Editing an antibody Fv against a Flavobacteriales HMA domain protein

The target is an HMA domain-containing protein from Flavobacteriales.

Target sequence: MDNTNIQFKTNLNCSNCVGKVTADLNEAVGEGQWTVDTTVSDKILTVKNDALTAEEVVNIIKKKGFKAESL

Starting Fv, with heavy (HC) and light (LC) chains each numbered sequentially: VH: EVQLVESGGGLIQPGGSLRLSCSASEFTLGDFRMTWVRQAPGKGLEWVSIILTIGLISYADSVKGRFSISRDDSRNTLYLQMNSLRAEDTAVYYCARLGNLSKSGASRLAIDIWGQGTMVTVSS VL: QSALTQPPSASGSPGQSVTISCTGTRSDVRKNISISWYQQHPGKAPKLIISENSKRPSGVPARFSGSKSGNRASLTVSGLQTEDEADYYCSSYSYSKKQVVFGTGTKVTVL

All structures and binding effects here are computed predictions, and experiments might show something different.

Trial 1 changes HC isoleucine 54 to valine, LC tyrosine 95 to asparagine and LC serine 96 to asparagine, and ranks far lower than the starting design, our initial reference. HC Ile54 normally rests against target Asp24 and Ile60, LC Tyr95 covers target Ala28, Val29 and Gly30, and LC Ser96 only grazes the target. The variant cannot be placed reliably, perhaps because two packing side chains shrink at once.

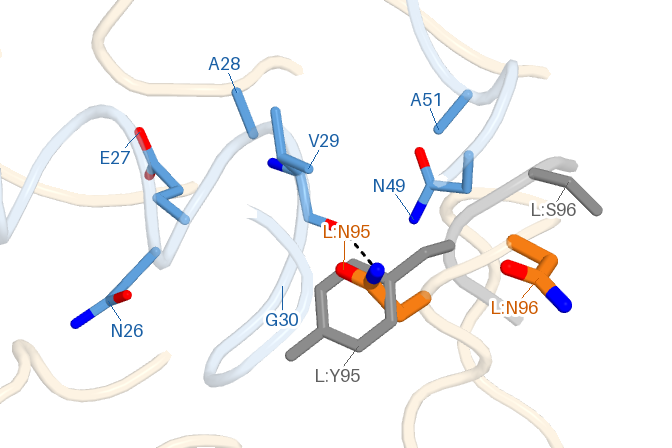
LC tyrosine 95 and serine 96 to asparagine near target Ala28 to Gly30 and Ala51, with old side chains gray, new ones orange and target residues blue. Throughout, dashed lines are the polar contacts of just the one model drawn; only those that persist from model to model count as bonds in the text.

Trial 2, HC leucine 52 to alanine, is predicted to weaken binding sharply. This CDR-H2 leucine lies against target Glu27, and without it no dependable pose emerges. A lone methyl probably cannot reach the glutamate's aliphatic stem.

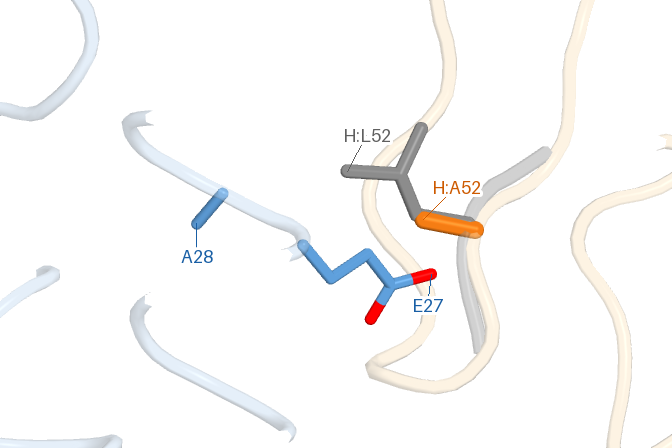
HC leucine 52 to alanine, overlaid on the reference pose beside target Glu27 and Ala28.

Trial 3 combines HC leucine 52 to tyrosine, isoleucine 54 to histidine and arginine 108 to asparagine with LC tyrosine 95 to methionine, and is predicted to be very damaging. All four original residues touch the target, including HC Arg108 at target Asn26. The new binding mode is uncertain, and no single edit can be blamed.

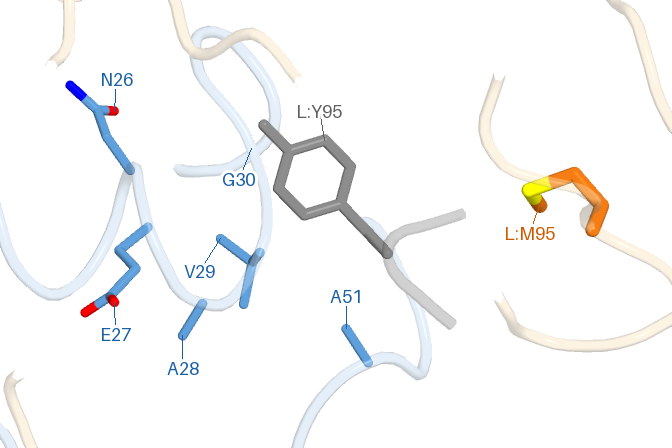
LC tyrosine 95 to methionine, overlaid on the reference pose near target Ala28 to Gly30.

In trial 4, HC leucine 52 to glycine ranks far lower. The side chain that met target Glu27 is gone, and the complex is again poorly defined. Together with the alanine result, this suggests that the position needs some bulk.

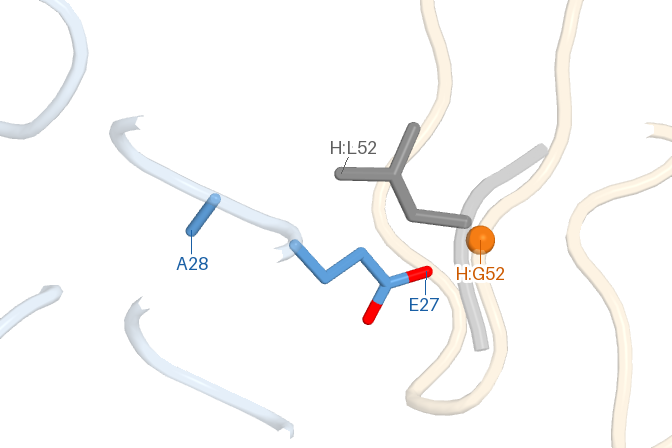
HC leucine 52 to glycine, superposed on the reference pose with target Glu27 and Ala28.

Trial 5 takes HC leucine 52 to tyrosine, HC threonine 53 to arginine and LC tyrosine 95 to methionine, a set predicted to be very harmful. HC Thr53 hydrogen bonds to target Glu27 through both backbone and hydroxyl. A long arginine may not fit that close arrangement, though three edits and no trustworthy pose leave the cause open.

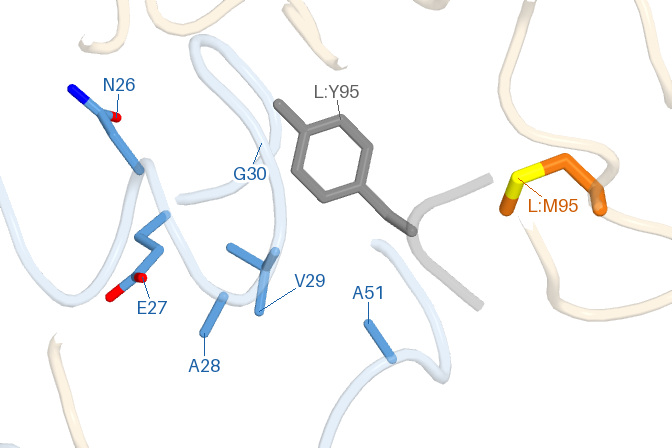
LC tyrosine 95 to methionine, superposed on the reference pose along target Asn26 to Gly30.

Trial 6, LC tyrosine 95 to leucine alone, is predicted to weaken binding greatly. The CDR-L3 ring lies across target Ala28, Val29 and Gly30, where a helix runs into a loop, while the leucine variant finds no settled position. Hydrophobicity alone seems insufficient, and a flat ring may suit this surface better than a branched chain.

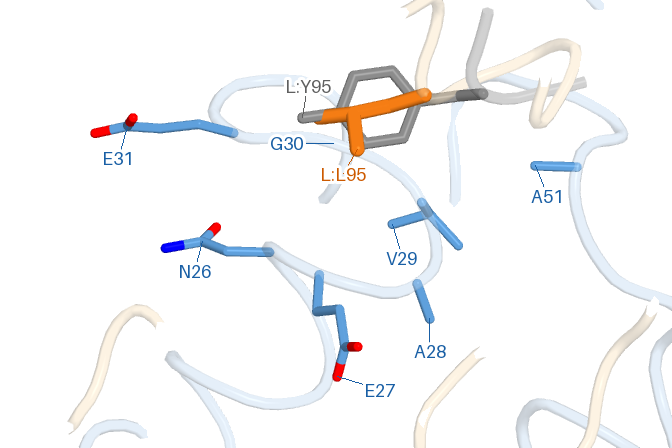
LC tyrosine 95 to leucine beside target Asn26 to Glu31.

Trial 7 changes HC isoleucine 54 to valine, leucine 56 to phenylalanine and arginine 108 to tyrosine, plus LC tyrosine 95 to methionine, and ranks far lower. HC Leu56 only brushes the target in the reference, while the other three make packing contacts. No reliable new contacts can be read, but losing the LC ring is again a plausible contributor.

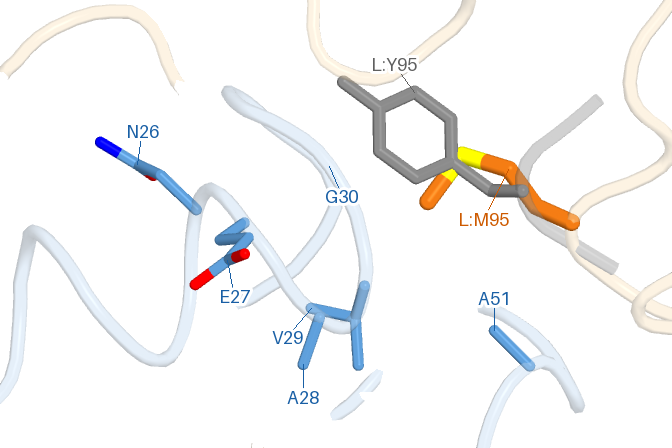
LC tyrosine 95 to methionine with target Ala28 to Gly30 and Ala51.

In trial 8, HC arginine 33 to histidine is predicted to be highly damaging. The CDR-H1 arginine sits against target Glu27. Histidine, which gives no convincing pose, is shorter and mostly neutral, so it may fall short of the glutamate.

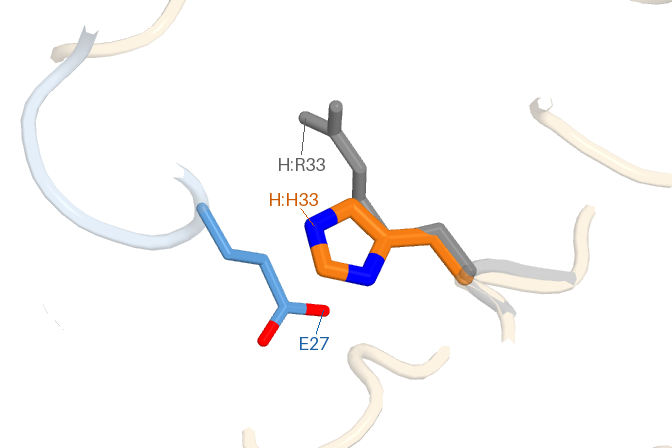
HC arginine 33 to histidine, overlaid on the reference pose next to target Glu27.

Trial 9 brings HC threonine 53 to valine, leucine 56 to tyrosine and leucine 101 to tyrosine together with LC tyrosine 95 to arginine, and ranks much lower. Valine keeps threonine's shape but lacks the hydroxyl that bonds to target Glu27, and the LC ring is removed too. Either loss could explain the unresolved binding mode, as could the added tyrosines.

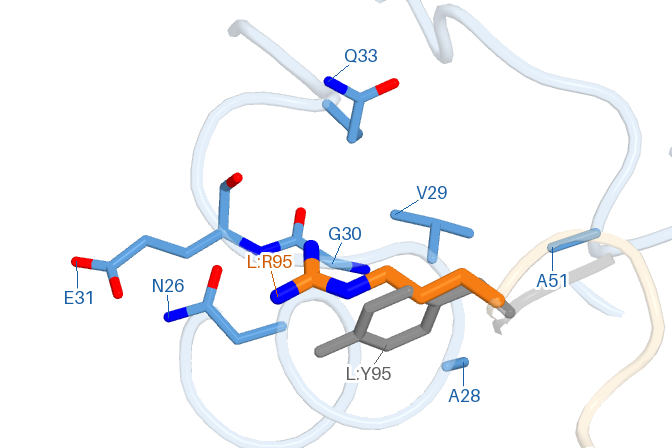
LC tyrosine 95 to arginine, superposed on the reference pose near target Ala28 to Glu31.

Trial 10, HC leucine 56 to histidine, is predicted to be very harmful. The leucine makes only glancing contact with the target's Leu52 and Glu56, yet the variant cannot be placed with any certainty. Such light contacts do not explain so large an effect.

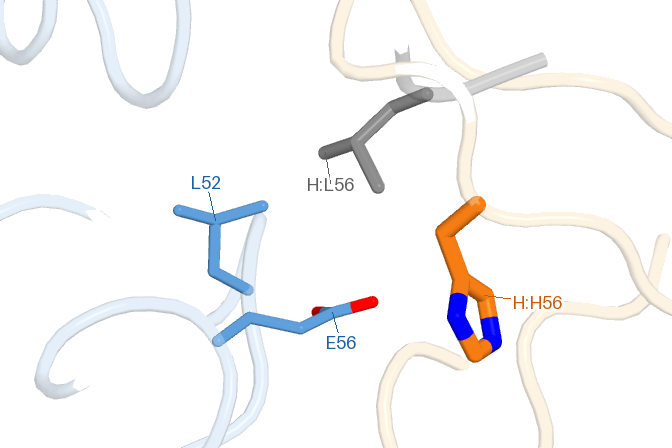
HC leucine 56 to histidine beside target Leu52 and Glu56.

Trial 11, HC arginine 108 to serine, is predicted to strengthen binding and becomes the reference. The CDR-H3 arginine leaned on target Asn26, whereas serine has no consistent target contact. The contacts do not explain the gain, though a smaller residue may let the loop settle more easily.

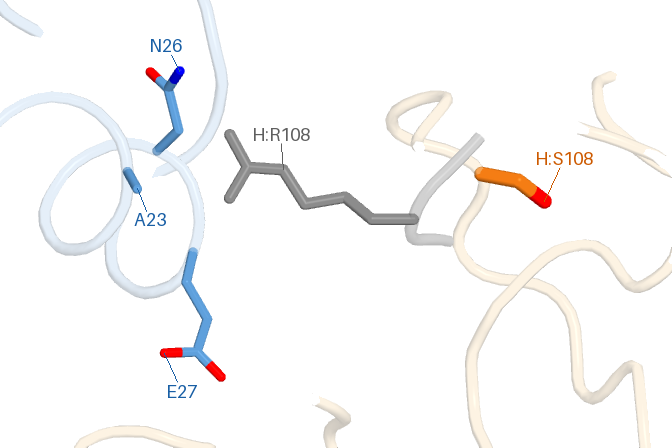
HC arginine 108 to serine near target Ala23, Asn26 and Glu27.

Trial 12 changes HC threonine 53 to serine, isoleucine 54 to serine and leucine 98 to glycine, along with LC valine 100 to alanine, and ranks far lower than the new reference. HC Thr53 and Ile54 both hydrogen bond to target Glu27, and the isoleucine also meets target Asp24 and Ile60. The other two residues have no lasting target contact. Trimming all four may remove both interface packing and support for the loops, and no clear pose survives.

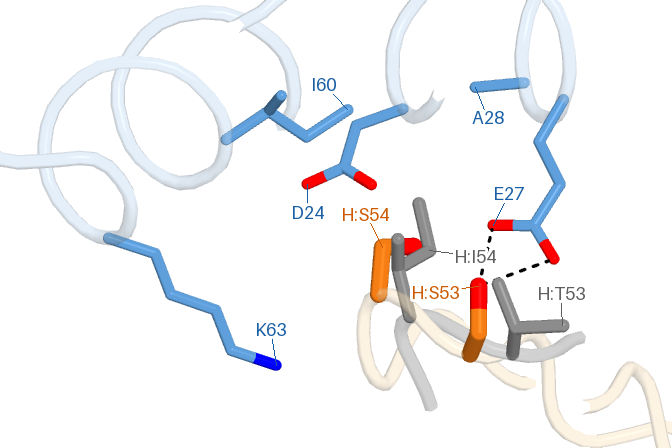
HC threonine 53 and isoleucine 54 to serine with target Asp24, Glu27 and Ile60.

Trial 13 changes HC arginine 33 to tryptophan, HC serine 102 to threonine and LC lysine 98 to arginine, and is predicted to be advantageous, so all three carry forward. HC Trp33 keeps the packing against target Glu27 and adds a hydrogen bond, for which the indole NH is a natural donor. LC Arg98 retains the bond to the backbone of target Ala51 and gains a salt bridge to target Glu56. HC Thr102, like the serine, makes no persistent contact.

Elsewhere, HC Ile54 and Leu101 close onto target Glu27 and the HC Ser104 backbone bonds to target Asn26, while HC Ile54 leaves target Ile60. The new polar contacts plausibly help, but the edits are not tested separately.

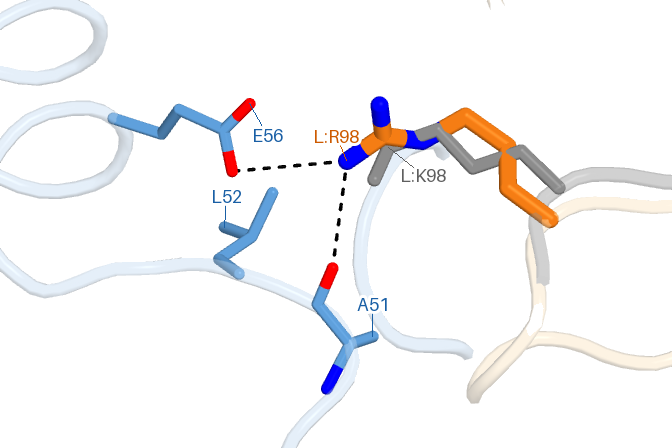
LC lysine 98 to arginine beside target Ala51, Leu52 and Glu56.

Trial 14 combines HC leucine 101 to tyrosine, serine 104 to alanine and glycine 105 to lysine with LC tyrosine 95 to threonine, and is predicted to weaken binding severely. HC Ala104 loses the serine's hydrogen bonds to target Asn26 and Glu31, and HC Lys105 merely skims that glutamate. LC Thr95 reaches only Val29 of the three target residues the ring covered, and HC Thr53 loses its packing with target Glu27. Fresh contacts, from HC Tyr101 to target Asn26 and from HC Ile54 and Leu56 to target Ala28, apparently cannot compensate.

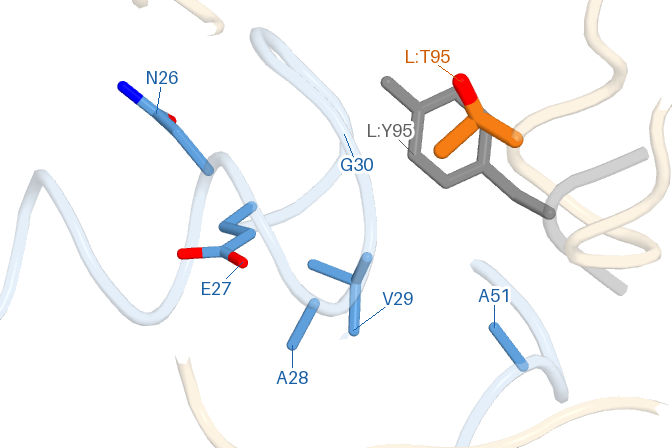
LC tyrosine 95 to threonine near target Ala28, Val29 and Gly30.

Trial 15 takes HC serine 58 and leucine 109 to glycine, LC isoleucine 33 to asparagine and LC tyrosine 95 to phenylalanine; it ranks higher and becomes the reference. LC Phe95 covers target Ala28, Val29 and Gly30 just as tyrosine did, suggesting that the ring matters and the hydroxyl is dispensable. The other three positions have no stable target contact before or after, while HC Leu56 now rests on target Ala28. The gain may be indirect and cannot be assigned to one edit.

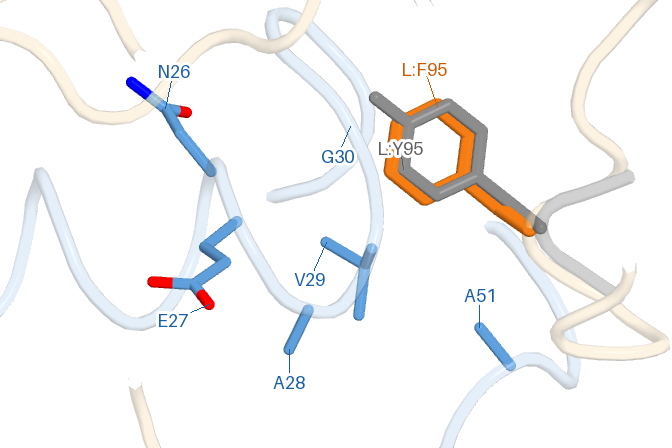
LC tyrosine 95 to phenylalanine near target Ala28, Val29 and Gly30.

Trial 16 changes HC leucine 56 to proline, HC glycine 105 to alanine, LC phenylalanine 95 to serine and LC arginine 98 to lysine, and is predicted to be very damaging. In the reference, HC Leu56 and LC Phe95 both touch target Ala28, HC Gly105 shares a main-chain hydrogen bond with target Glu27, and LC Arg98 pairs with target Glu56. Disturbing all these together probably explains why no credible pose remains.

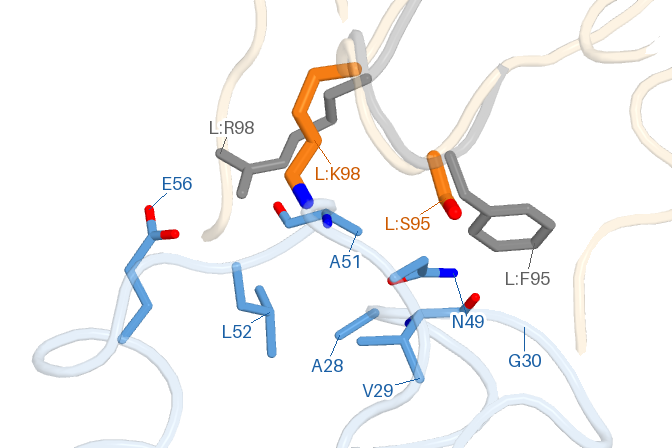
LC phenylalanine 95 to serine and arginine 98 to lysine, overlaid on the reference pose with target Ala28 to Gly30, Ala51 and Glu56.

Trial 17, HC glycine 105 to serine, ranks lower and is not kept. The main-chain bond to target Glu27 gives way to faint contact with target Asn26 and Glu31. HC Ser104 loses its hydrogen bonds to those two residues, and HC Ala106 comes off target Glu31. Glycine likely permits a close approach or backbone turn that its neighbours depend on.

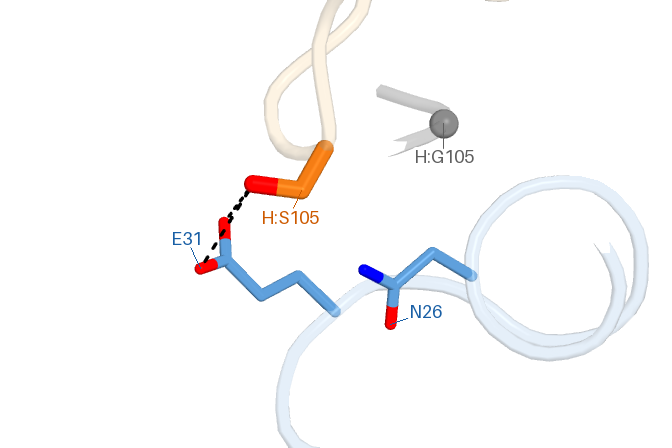
HC glycine 105 to serine near target Asn26 and Glu31, with the reference binder overlaid on the new pose.

The best design overall comes from trial 15 and ranks far higher than the start. It carries the new residues HC Trp33, Gly58, Thr102, Ser108 and Gly109, and LC Asn33, Phe95 and Arg98.

Final sequence: VH: EVQLVESGGGLIQPGGSLRLSCSASEFTLGDFWMTWVRQAPGKGLEWVSIILTIGLIGYADSVKGRFSISRDDSRNTLYLQMNSLRAEDTAVYYCARLGNLTKSGASSGAIDIWGQGTMVTVSS VL: QSALTQPPSASGSPGQSVTISCTGTRSDVRKNNSISWYQQHPGKAPKLIISENSKRPSGVPARFSGSKSGNRASLTVSGLQTEDEADYYCSSYSFSKRQVVFGTGTKVTVL

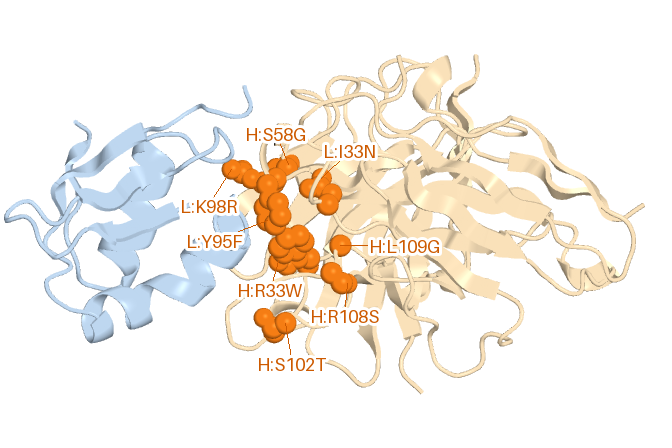
The final complex, with the target pale blue, the binder pale orange and side chains that differ from the start as orange spheres.

The predictions favor a binder that surrounds target Glu27 with packing and hydrogen bond donors. That means tryptophan at HC 33, threonine at HC 53 and substantial aliphatic side chains at HC 52, 54 and 101, with leucine at HC 56 against target Ala28. In CDR-H3 they favor Ser104, Gly105 and Ala106, small residues that fit along target Asn26, Glu27 and Glu31, and serine over arginine at HC 108. On the LC, they favor an aromatic ring at 95 across target Ala28 to Gly30, and arginine at 98 reaching target Ala51 and Glu56. Several of these preferences rest on grouped edits. The clearest things to avoid, each predicted to be harmful on its own, are alanine or glycine at HC 52, histidine at HC 33 or 56, serine at HC 105 and leucine in place of the ring at LC 95.